The target is a rhodanese domain-containing protein from Archaea: MQNIEYEEALAVAKQNGKKLVWLGSEPTDYIRSLLDLEEEVIEAADPMEMLNAPKEELLKYEGSVLVCYHGNTSAFVSEMIKDKHGIETFNLKGGITSIVGEIF

The starting binder is a nanobody, numbered sequentially along its chain: QVQLVESGGGLVQAGGSLRLSCAASGSISSDDVTGWYRQAPGKQRELVAAIFDDGTIGYADSVKGRFTLSRDNAKNTVYLQMNSLKPEDTAVYYCNVYSTQNYWGQGTQVTVSS

Predicted starting complex, target first:
């Protein structure tokens, strides 16, 4: 698992042909608007569905940047899928609250 | 530094219930990922249930509908209510807090007899 800062997160995802992957419970449209992002640069995933999923369903996340509220859920998921399946992802350090502050 | 102490394990017949407790020596932050793992003899440790940093709770498919994870912030304690227990649930159960550090308890044995 690699922690990265927001300044690099969009560029890294784009270089890998991937997206930011939002793991929080807020609708992705709200998060996209909050971060002033275009629709195609962010998508949603459920953290426990990812943790329960077989490797084949997770390969699409290779090289993606995982994002949550505080960076702990996304770091946890990133580490677990690497340990279990060898799938490499990045983690947005500090989550979206590091960018915009607490949103609930 | 956080120290975690599990309790509530024991021997129970299939179909029975147990409630596991995990008391933390320090505060468990809502920002942390908190949960339970289990490890049966000869198997890899597996995630059973977790509370994520947005407060949502997830369960492994093998325990959905039978186990309930909850947290009492005033007591700095996390609980796992285990109903409709099966022999396959036999394992050592570990409490875990994932933050900047990964904290583990020493485990509590759950044995489900047929």
């Amino acid at each position: 698992m690699q922690n990265i800062e927001y300044e690099e997160a969009l560029a890294v995802a784009k270089q890998n042909g991937k997206k930011l992957v939002w793991l929080g419970s807020e609708p992705t449209d709200y998060i996209r608007s909050l971060l002033d992002l275009e629709e195609e640069v962010i998508e949603a995933a459920d953290p426990m569905e990812m943790l329960n999923a077989p490797k084949e369903e997770l390969l699409k996340y290779e090289g993606s940047v995982l994002v949550c509220y505080h960076g702990n859920t996304s770091a946890f998921v990133s580490e677990m899928i690497k340990d279990k399946h060898g799938i490499e992802t990045f983690n947005l350090k500090g989550g979206i609250t590091s960018i915009v502050g607490e949103i609930f | 530094q956080v120290q975690l102490v599990e309790s509530g394990g024991g021997l129970v017949q299939a179909g029975g219930s147990l409630r596991l407790s995990c008391a933390a020596s320090g505060s468990i932050s809502s920002d942390d990922v908190t949960g339970w793992y289990r490890q049966a003899p000869g198997k890899q440790r597996e995630l059973v249930a977790a509370i994520f940093d947005d407060g949502t709770i997830g369960y492994a498919d093998s325990v959905k509908g039978r186990f309930t994870l909850s947290r009492d912030n005033a007591k700095n304690t996390v609980y796992l209510q285990m109903n409709s227990l099966k022999p396959e649930d036999t394992a050592v159960y570990y409490c875990n807090v994932y933050s900047t550090q990964n904290y583990w308890g020493q485990g509590t044995q759950v044995t489900v007899s047929s």

The site is largely helical. The target presents a hydrophobic patch of Pro47, Met48, Leu51 and Phe76, with polar Asn52, Asn72, Thr73 and Glu79 around it and a loop running from Cys68 to Gly71. The nanobody engages this surface with all three CDR loops and several framework residues.

All structures and outcomes here are computed predictions, untested by experiment. Each variant carries one substitution and is compared with the incumbent, the best design so far.

We begin with Tyr59 to Gly in the binder's CDR2, where the tyrosine's backbone hydrogen-bonds to target Asn52. The variant is likely a poorer binder than the incumbent. Gly59 only grazes target Met48, the hydrogen bond disappears, and binder Leu47 and Phe52 lose contact with target Phe76. Glycine's flexibility may unsettle this part of the binder.

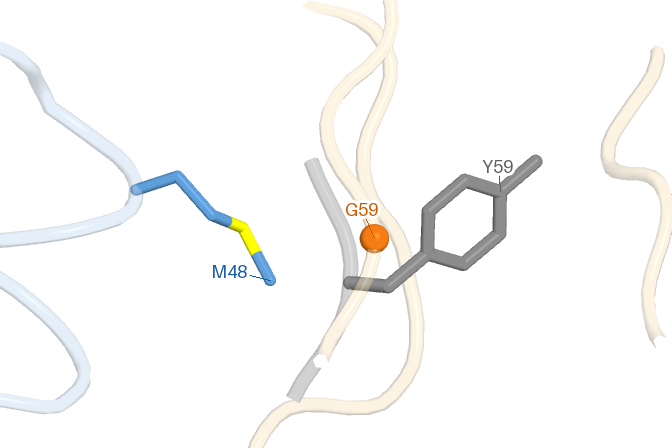
Tyr59 to Gly near target Met48, with the old side chain gray, the new residue orange and target residues blue. Dashes in these pictures mark polar contacts in a single prediction; the discussion ignores those that don't recur across predictions.

Tyr98 to Arg alters CDR3. The tyrosine lies against target Ala75, Phe76 and Glu79 and hydrogen-bonds to the glutamate. Engineered into the incumbent, the substitution is predicted to loosen binding greatly. Arg98 forms a salt bridge with Glu79 but gives up the packing, and an ion pair apparently cannot make up for that.

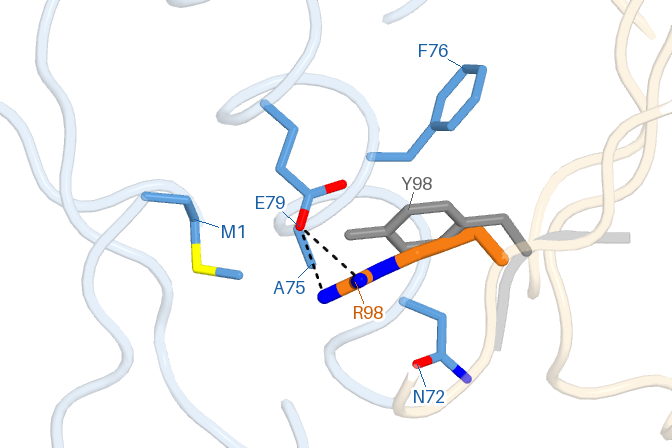
Tyr98 to Arg, with target Ala75, Phe76 and Glu79.

Tyr98 to Asn puts a small amide in place of the same ring and its hydrogen bond. Predicted binding strength is far lower than for the incumbent. Asn98 merely brushes target Asn72 and Phe76, and is probably too short to supply either the packing or the bond to Glu79.

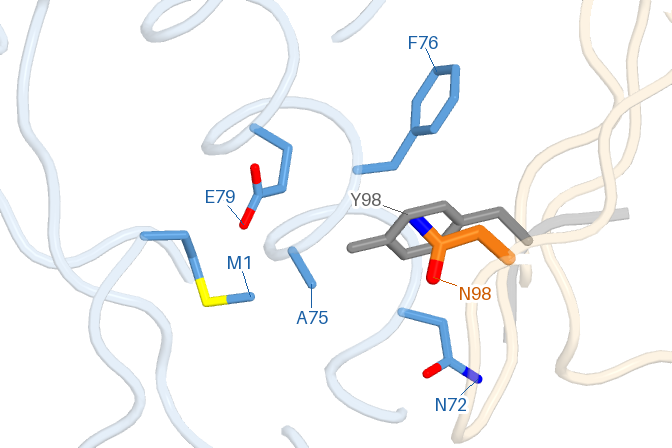
Tyr98 to Asn, with target Asn72, Phe76 and Glu79.

Tyr98 to His offers target Ala75, Phe76 and Glu79 a smaller, more polar ring. The variant is expected to fall far short of the incumbent. His98 keeps the hydrogen bond and the packing against Ala75 and Phe76, losing only the packing against Glu79. These contacts do not explain so large a drop.

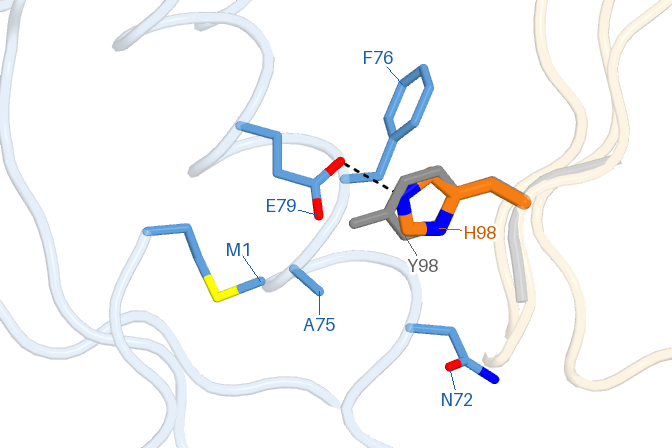
Tyr98 to His, with target Ala75, Phe76 and Glu79.

Ser99 to Ala removes a hydroxyl from a CDR3 residue that just skims target Asn72. With alanine installed, the design is predicted to be an equivalent binder, and the incumbent stays. Ala99 has no lasting contact with the target, suggesting that the serine contributes little.

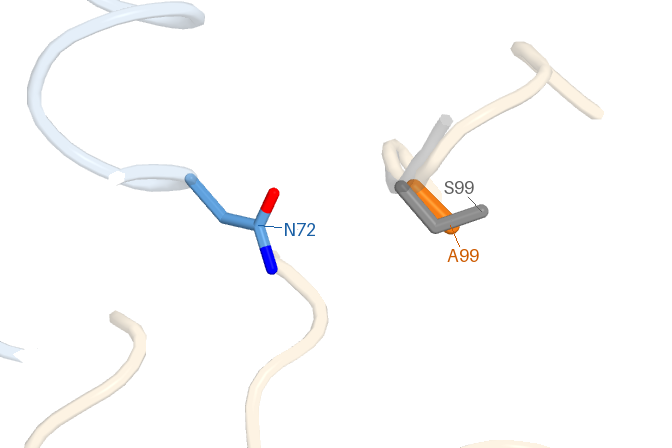
Ser99 to Ala, with target Asn72.

Phe52 to Met changes a CDR2 residue that rests on target Pro47, Met48, Leu51, Thr73 and Phe76. This likely makes a poorer binder than the incumbent. Met52 reaches only Pro47, Met48 and Thr73, and binder Asp31 loses its hydrogen bond to target His70. A slender, flexible chain probably covers the patch less well than a broad ring.

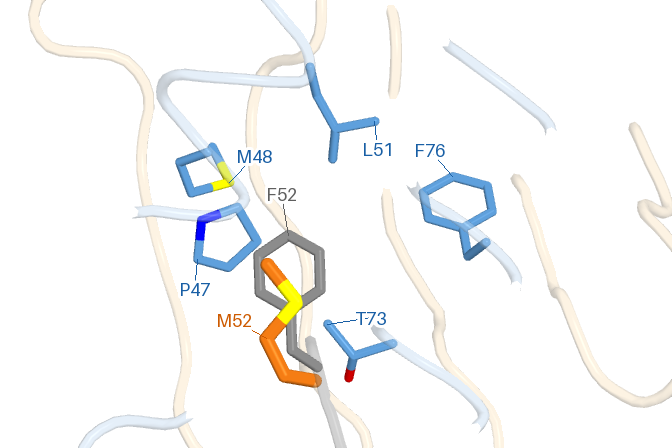
Phe52 to Met, with target Pro47, Met48, Leu51, Thr73 and Phe76.

Tyr98 to Lys returns to the CDR3 ring that covers target Ala75, Phe76 and Glu79. In the model, the substitution loosens binding, though less severely than arginine does. Lys98 pairs with Glu79 and also lies against Phe76. That remnant of packing may be its advantage over arginine.

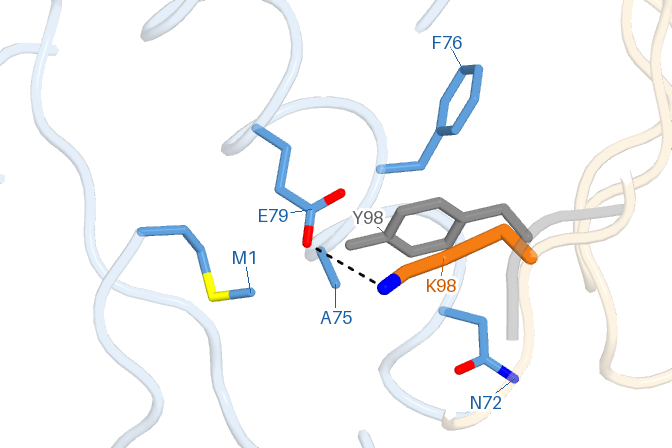
Tyr98 to Lys, with target Ala75, Phe76 and Glu79.

Phe52 to Ile trades the ring on the hydrophobic patch for a branched aliphatic group. Computed binding strength is lower than for the incumbent. Of the five target residues that phenylalanine touches, Ile52 retains only Thr73, although binder Leu47 picks up target Leu51 and binder Ala50 picks up target Met48. Hydrophobicity seems insufficient here without reach and breadth.

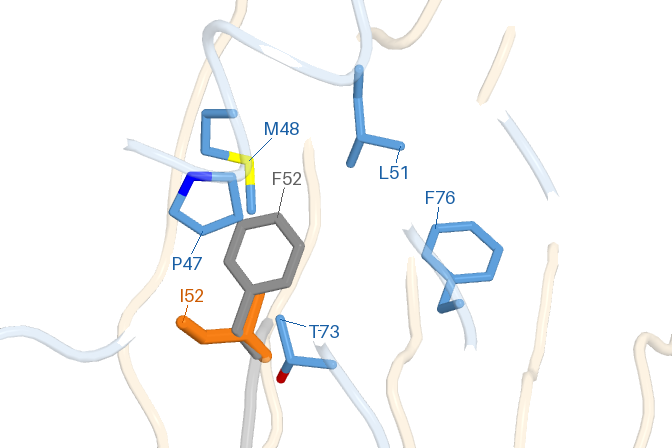
Phe52 to Ile, with target Pro47, Met48, Leu51, Thr73 and Phe76.

Tyr98 to Trp enlarges the ring that packs along the target helix and bonds to Glu79. The variant is expected to fall short of the incumbent. Trp98 covers target Asn72, Ala75, Phe76 and Glu79 but makes no hydrogen bond to the glutamate, and binder Tyr59 and Asp61 lose contacts with target Asn52. Tyrosine appears to combine packing and hydrogen bonding in a geometry that none of these replacements matches.

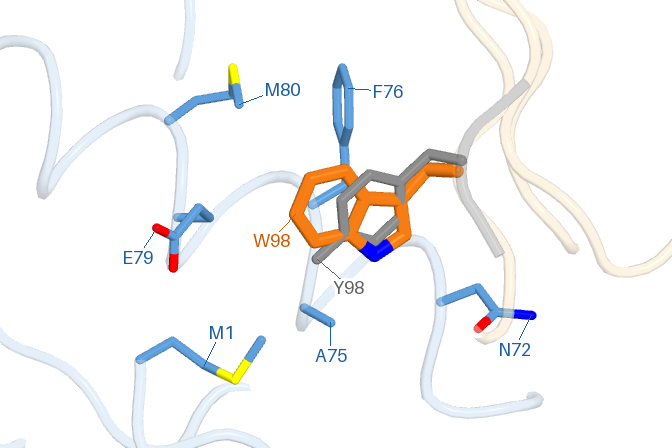
Tyr98 to Trp, with target Asn72, Ala75, Phe76 and Glu79.

Tyr59 to Phe removes the hydroxyl from the residue whose backbone bonds to target Asn52. With phenylalanine installed, the design is predicted to be a superior binder and becomes the incumbent. The backbone bond survives, and binder Asp61 adds its own backbone hydrogen bond to Asn52. The benefit may therefore be indirect, coming from a small adjustment of the neighboring chain.

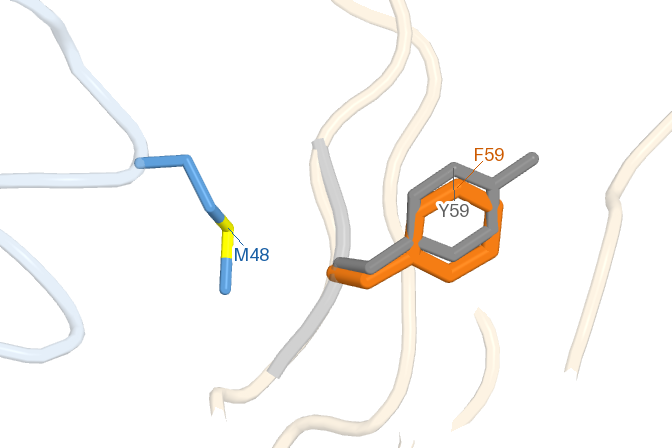
Tyr59 to Phe, with target Met48.

Asp31 to Arg reverses a charge in CDR1. The aspartate packs against and hydrogen-bonds to target His70, bonds through its backbone to Asn72, and sits near the likewise negative Glu102. The variant is likely a better binder and takes over as incumbent, with Phe59 retained. Arg31 keeps the His70 packing and the Asn72 bond while forming a salt bridge with Glu102. Turning repulsion into attraction probably outweighs the losses, which include the His70 hydrogen bond and the bond from binder Phe59 to target Asn52.

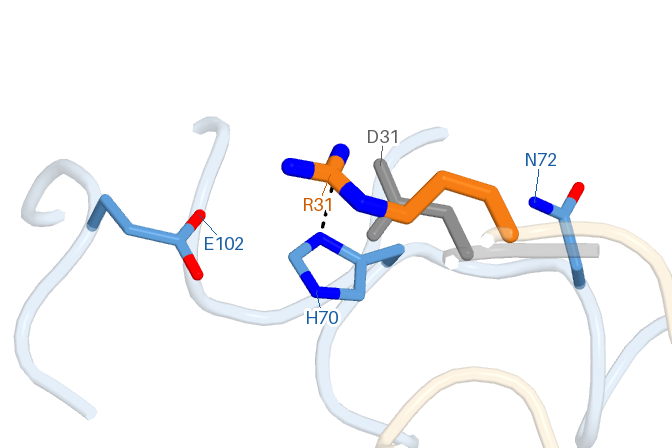
Asp31 to Arg, with target His70, Asn72 and Glu102.

Asp53 to Asn neutralizes a CDR2 residue that hydrogen-bonds to the target backbone at His70, Gly71, Asn72 and Thr73, and also to the Thr73 side chain. Engineered into the incumbent, it is predicted to loosen binding sharply. Asn53 keeps hydrogen bonds to Thr73, but the network along the backbone is gone. The loop probably forms a nest of NH groups suited to an anion. A carboxylate accepts hydrogen bonds at both oxygens, whereas an amide replaces one with a donor.

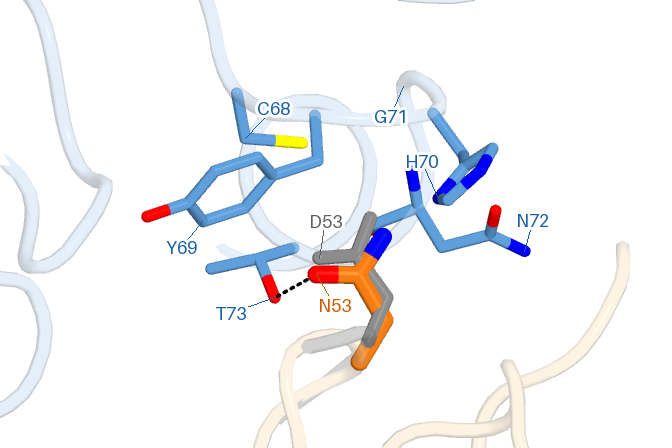
Asp53 to Asn, with target His70, Gly71, Asn72 and Thr73.

Asn102 to Trp adds bulk at a binder CDR3 position that touches target Phe76. Predicted binding strength is far lower than for the incumbent. Trp102 contacts both Phe76 and Glu79, but binder Tyr98 loses Phe76 and binder Trp104 loses target Met80. The indole seems to gain its contacts by displacing well-placed neighbors.

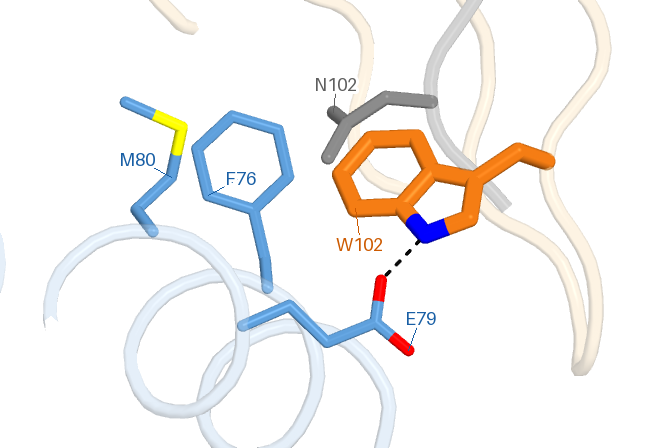
Binder Asn102 to Trp, with target Phe76, Glu79 and Met80.

Asn102 to Thr keeps that binder residue beside target Phe76 small and polar. The variant is expected to equal the incumbent, so asparagine stays. Thr102 exchanges the Phe76 contact for a hydrogen bond to target Glu79, apparently an even trade that spares the packing of binder Tyr98.

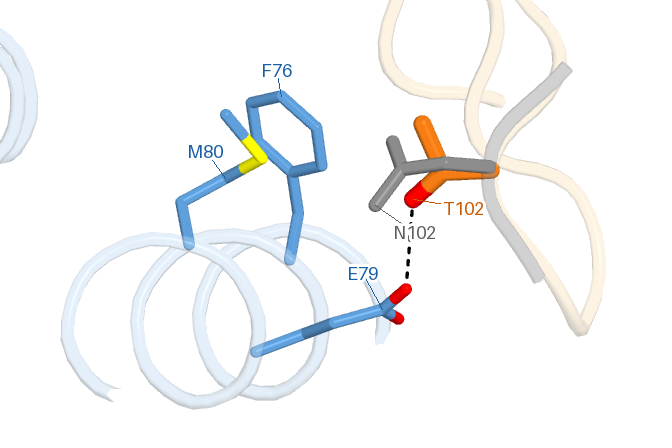
Binder Asn102 to Thr, with target Phe76, Glu79 and Met80.

Asp54 to Tyr places a ring where CDR2 leans on target Tyr69. With tyrosine installed, the design is predicted to be an inferior binder. Tyr54 packs against target Tyr69, His70 and Phe104 and hydrogen-bonds to His70 and Glu102. However, binder Asp53 loses its bond to the His70 backbone, and binder Tyr37 and Leu47 lose target Met80 and Leu51, respectively. Disturbing these interactions may cost more than the new ones return.

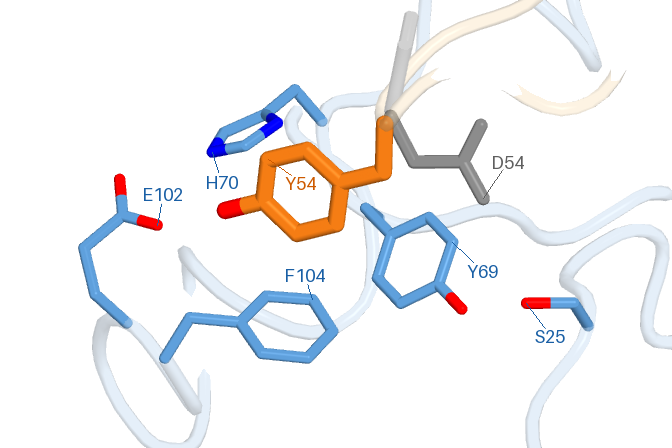
Asp54 to Tyr, with target Tyr69, His70, Glu102 and Phe104.

Phe59 to Lys replaces a binder ring that now only grazes target Met48. The variant is likely on par with the incumbent, which keeps phenylalanine. Lys59 makes the same marginal contact. A ring thus seems unnecessary in this background, consistent with the earlier cost of glycine arising from backbone flexibility.

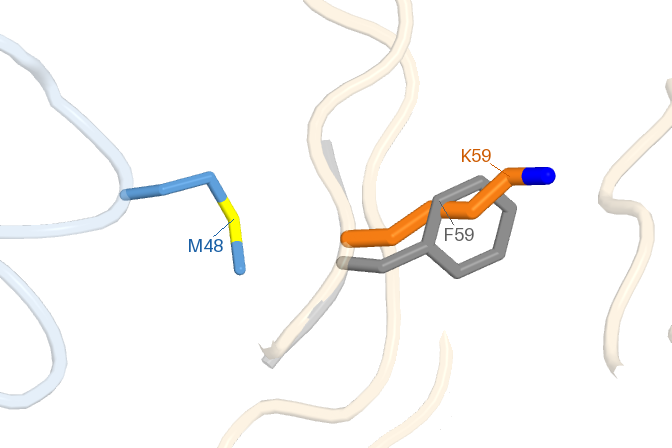
Phe59 to Lys, with target Met48.

Phe52 to Trp expands the binder ring that, in the incumbent, rests on target Pro47, Met48, Leu51 and Thr73. The substitution is predicted to tighten binding and is carried forward. Trp52 touches the same residues, so new partners do not explain the gain. Its broader face may cover them more fully, which fits the poorer results with methionine and isoleucine.

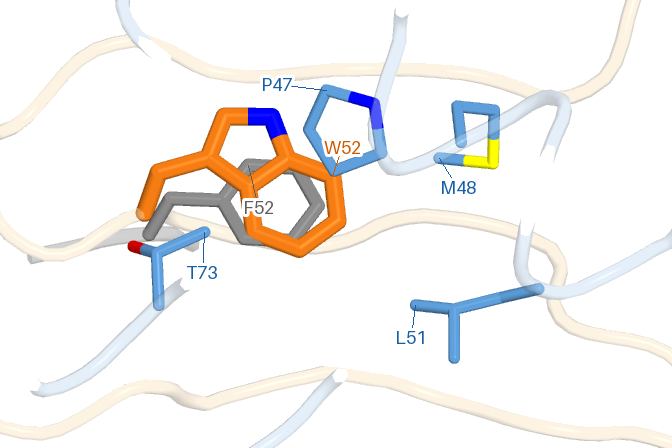
Phe52 to Trp, with target Pro47, Met48, Leu51 and Thr73.

The best design overall combines Tyr59 to Phe, Asp31 to Arg and Phe52 to Trp. It is predicted to bind far better than the starting nanobody, and its interface is modelled with confidence.

Its sequence is: QVQLVESGGGLVQAGGSLRLSCAASGSISSRDVTGWYRQAPGKQRELVAAIWDDGTIGFADSVKGRFTLSRDNAKNTVYLQMNSLKPEDTAVYYCNVYSTQNYWGQGTQVTVSS

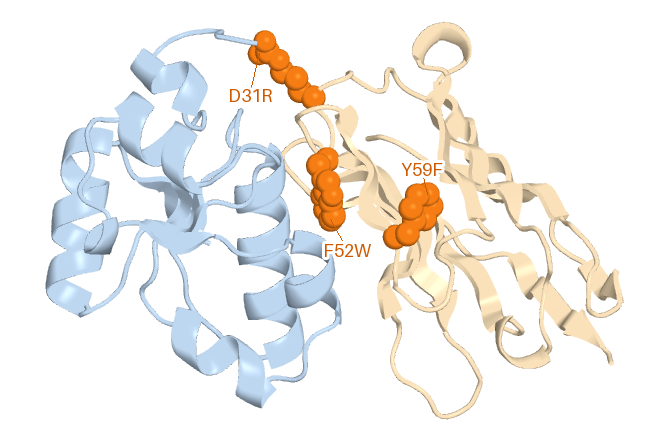
The final complex, with the target pale blue, the binder pale orange and the side chains that differ from the start as orange spheres.

For this target, the predictions favor a broad aromatic at binder position 52, preferably tryptophan, over the patch around target Pro47, Met48 and Leu51. They favor aspartate at 53 to meet the target backbone from His70 to Thr73, arginine at 31 opposite target Glu102, and tyrosine at 98 to cover target Ala75 and Phe76 while bonding to Glu79. Binder Val33, Tyr37, Leu47 and Trp104 add packing around these anchors, though they are not varied here.

There is some freedom at the edges: binder position 59 accepts phenylalanine or lysine, 99 serine or alanine, and 102 asparagine or threonine. The predictions argue against neutralizing Asp53, replacing Tyr98, shrinking the side chain at 52 or putting glycine at 59. They also discourage large rings at binder positions 54 and 102, where added contacts come at the expense of established ones.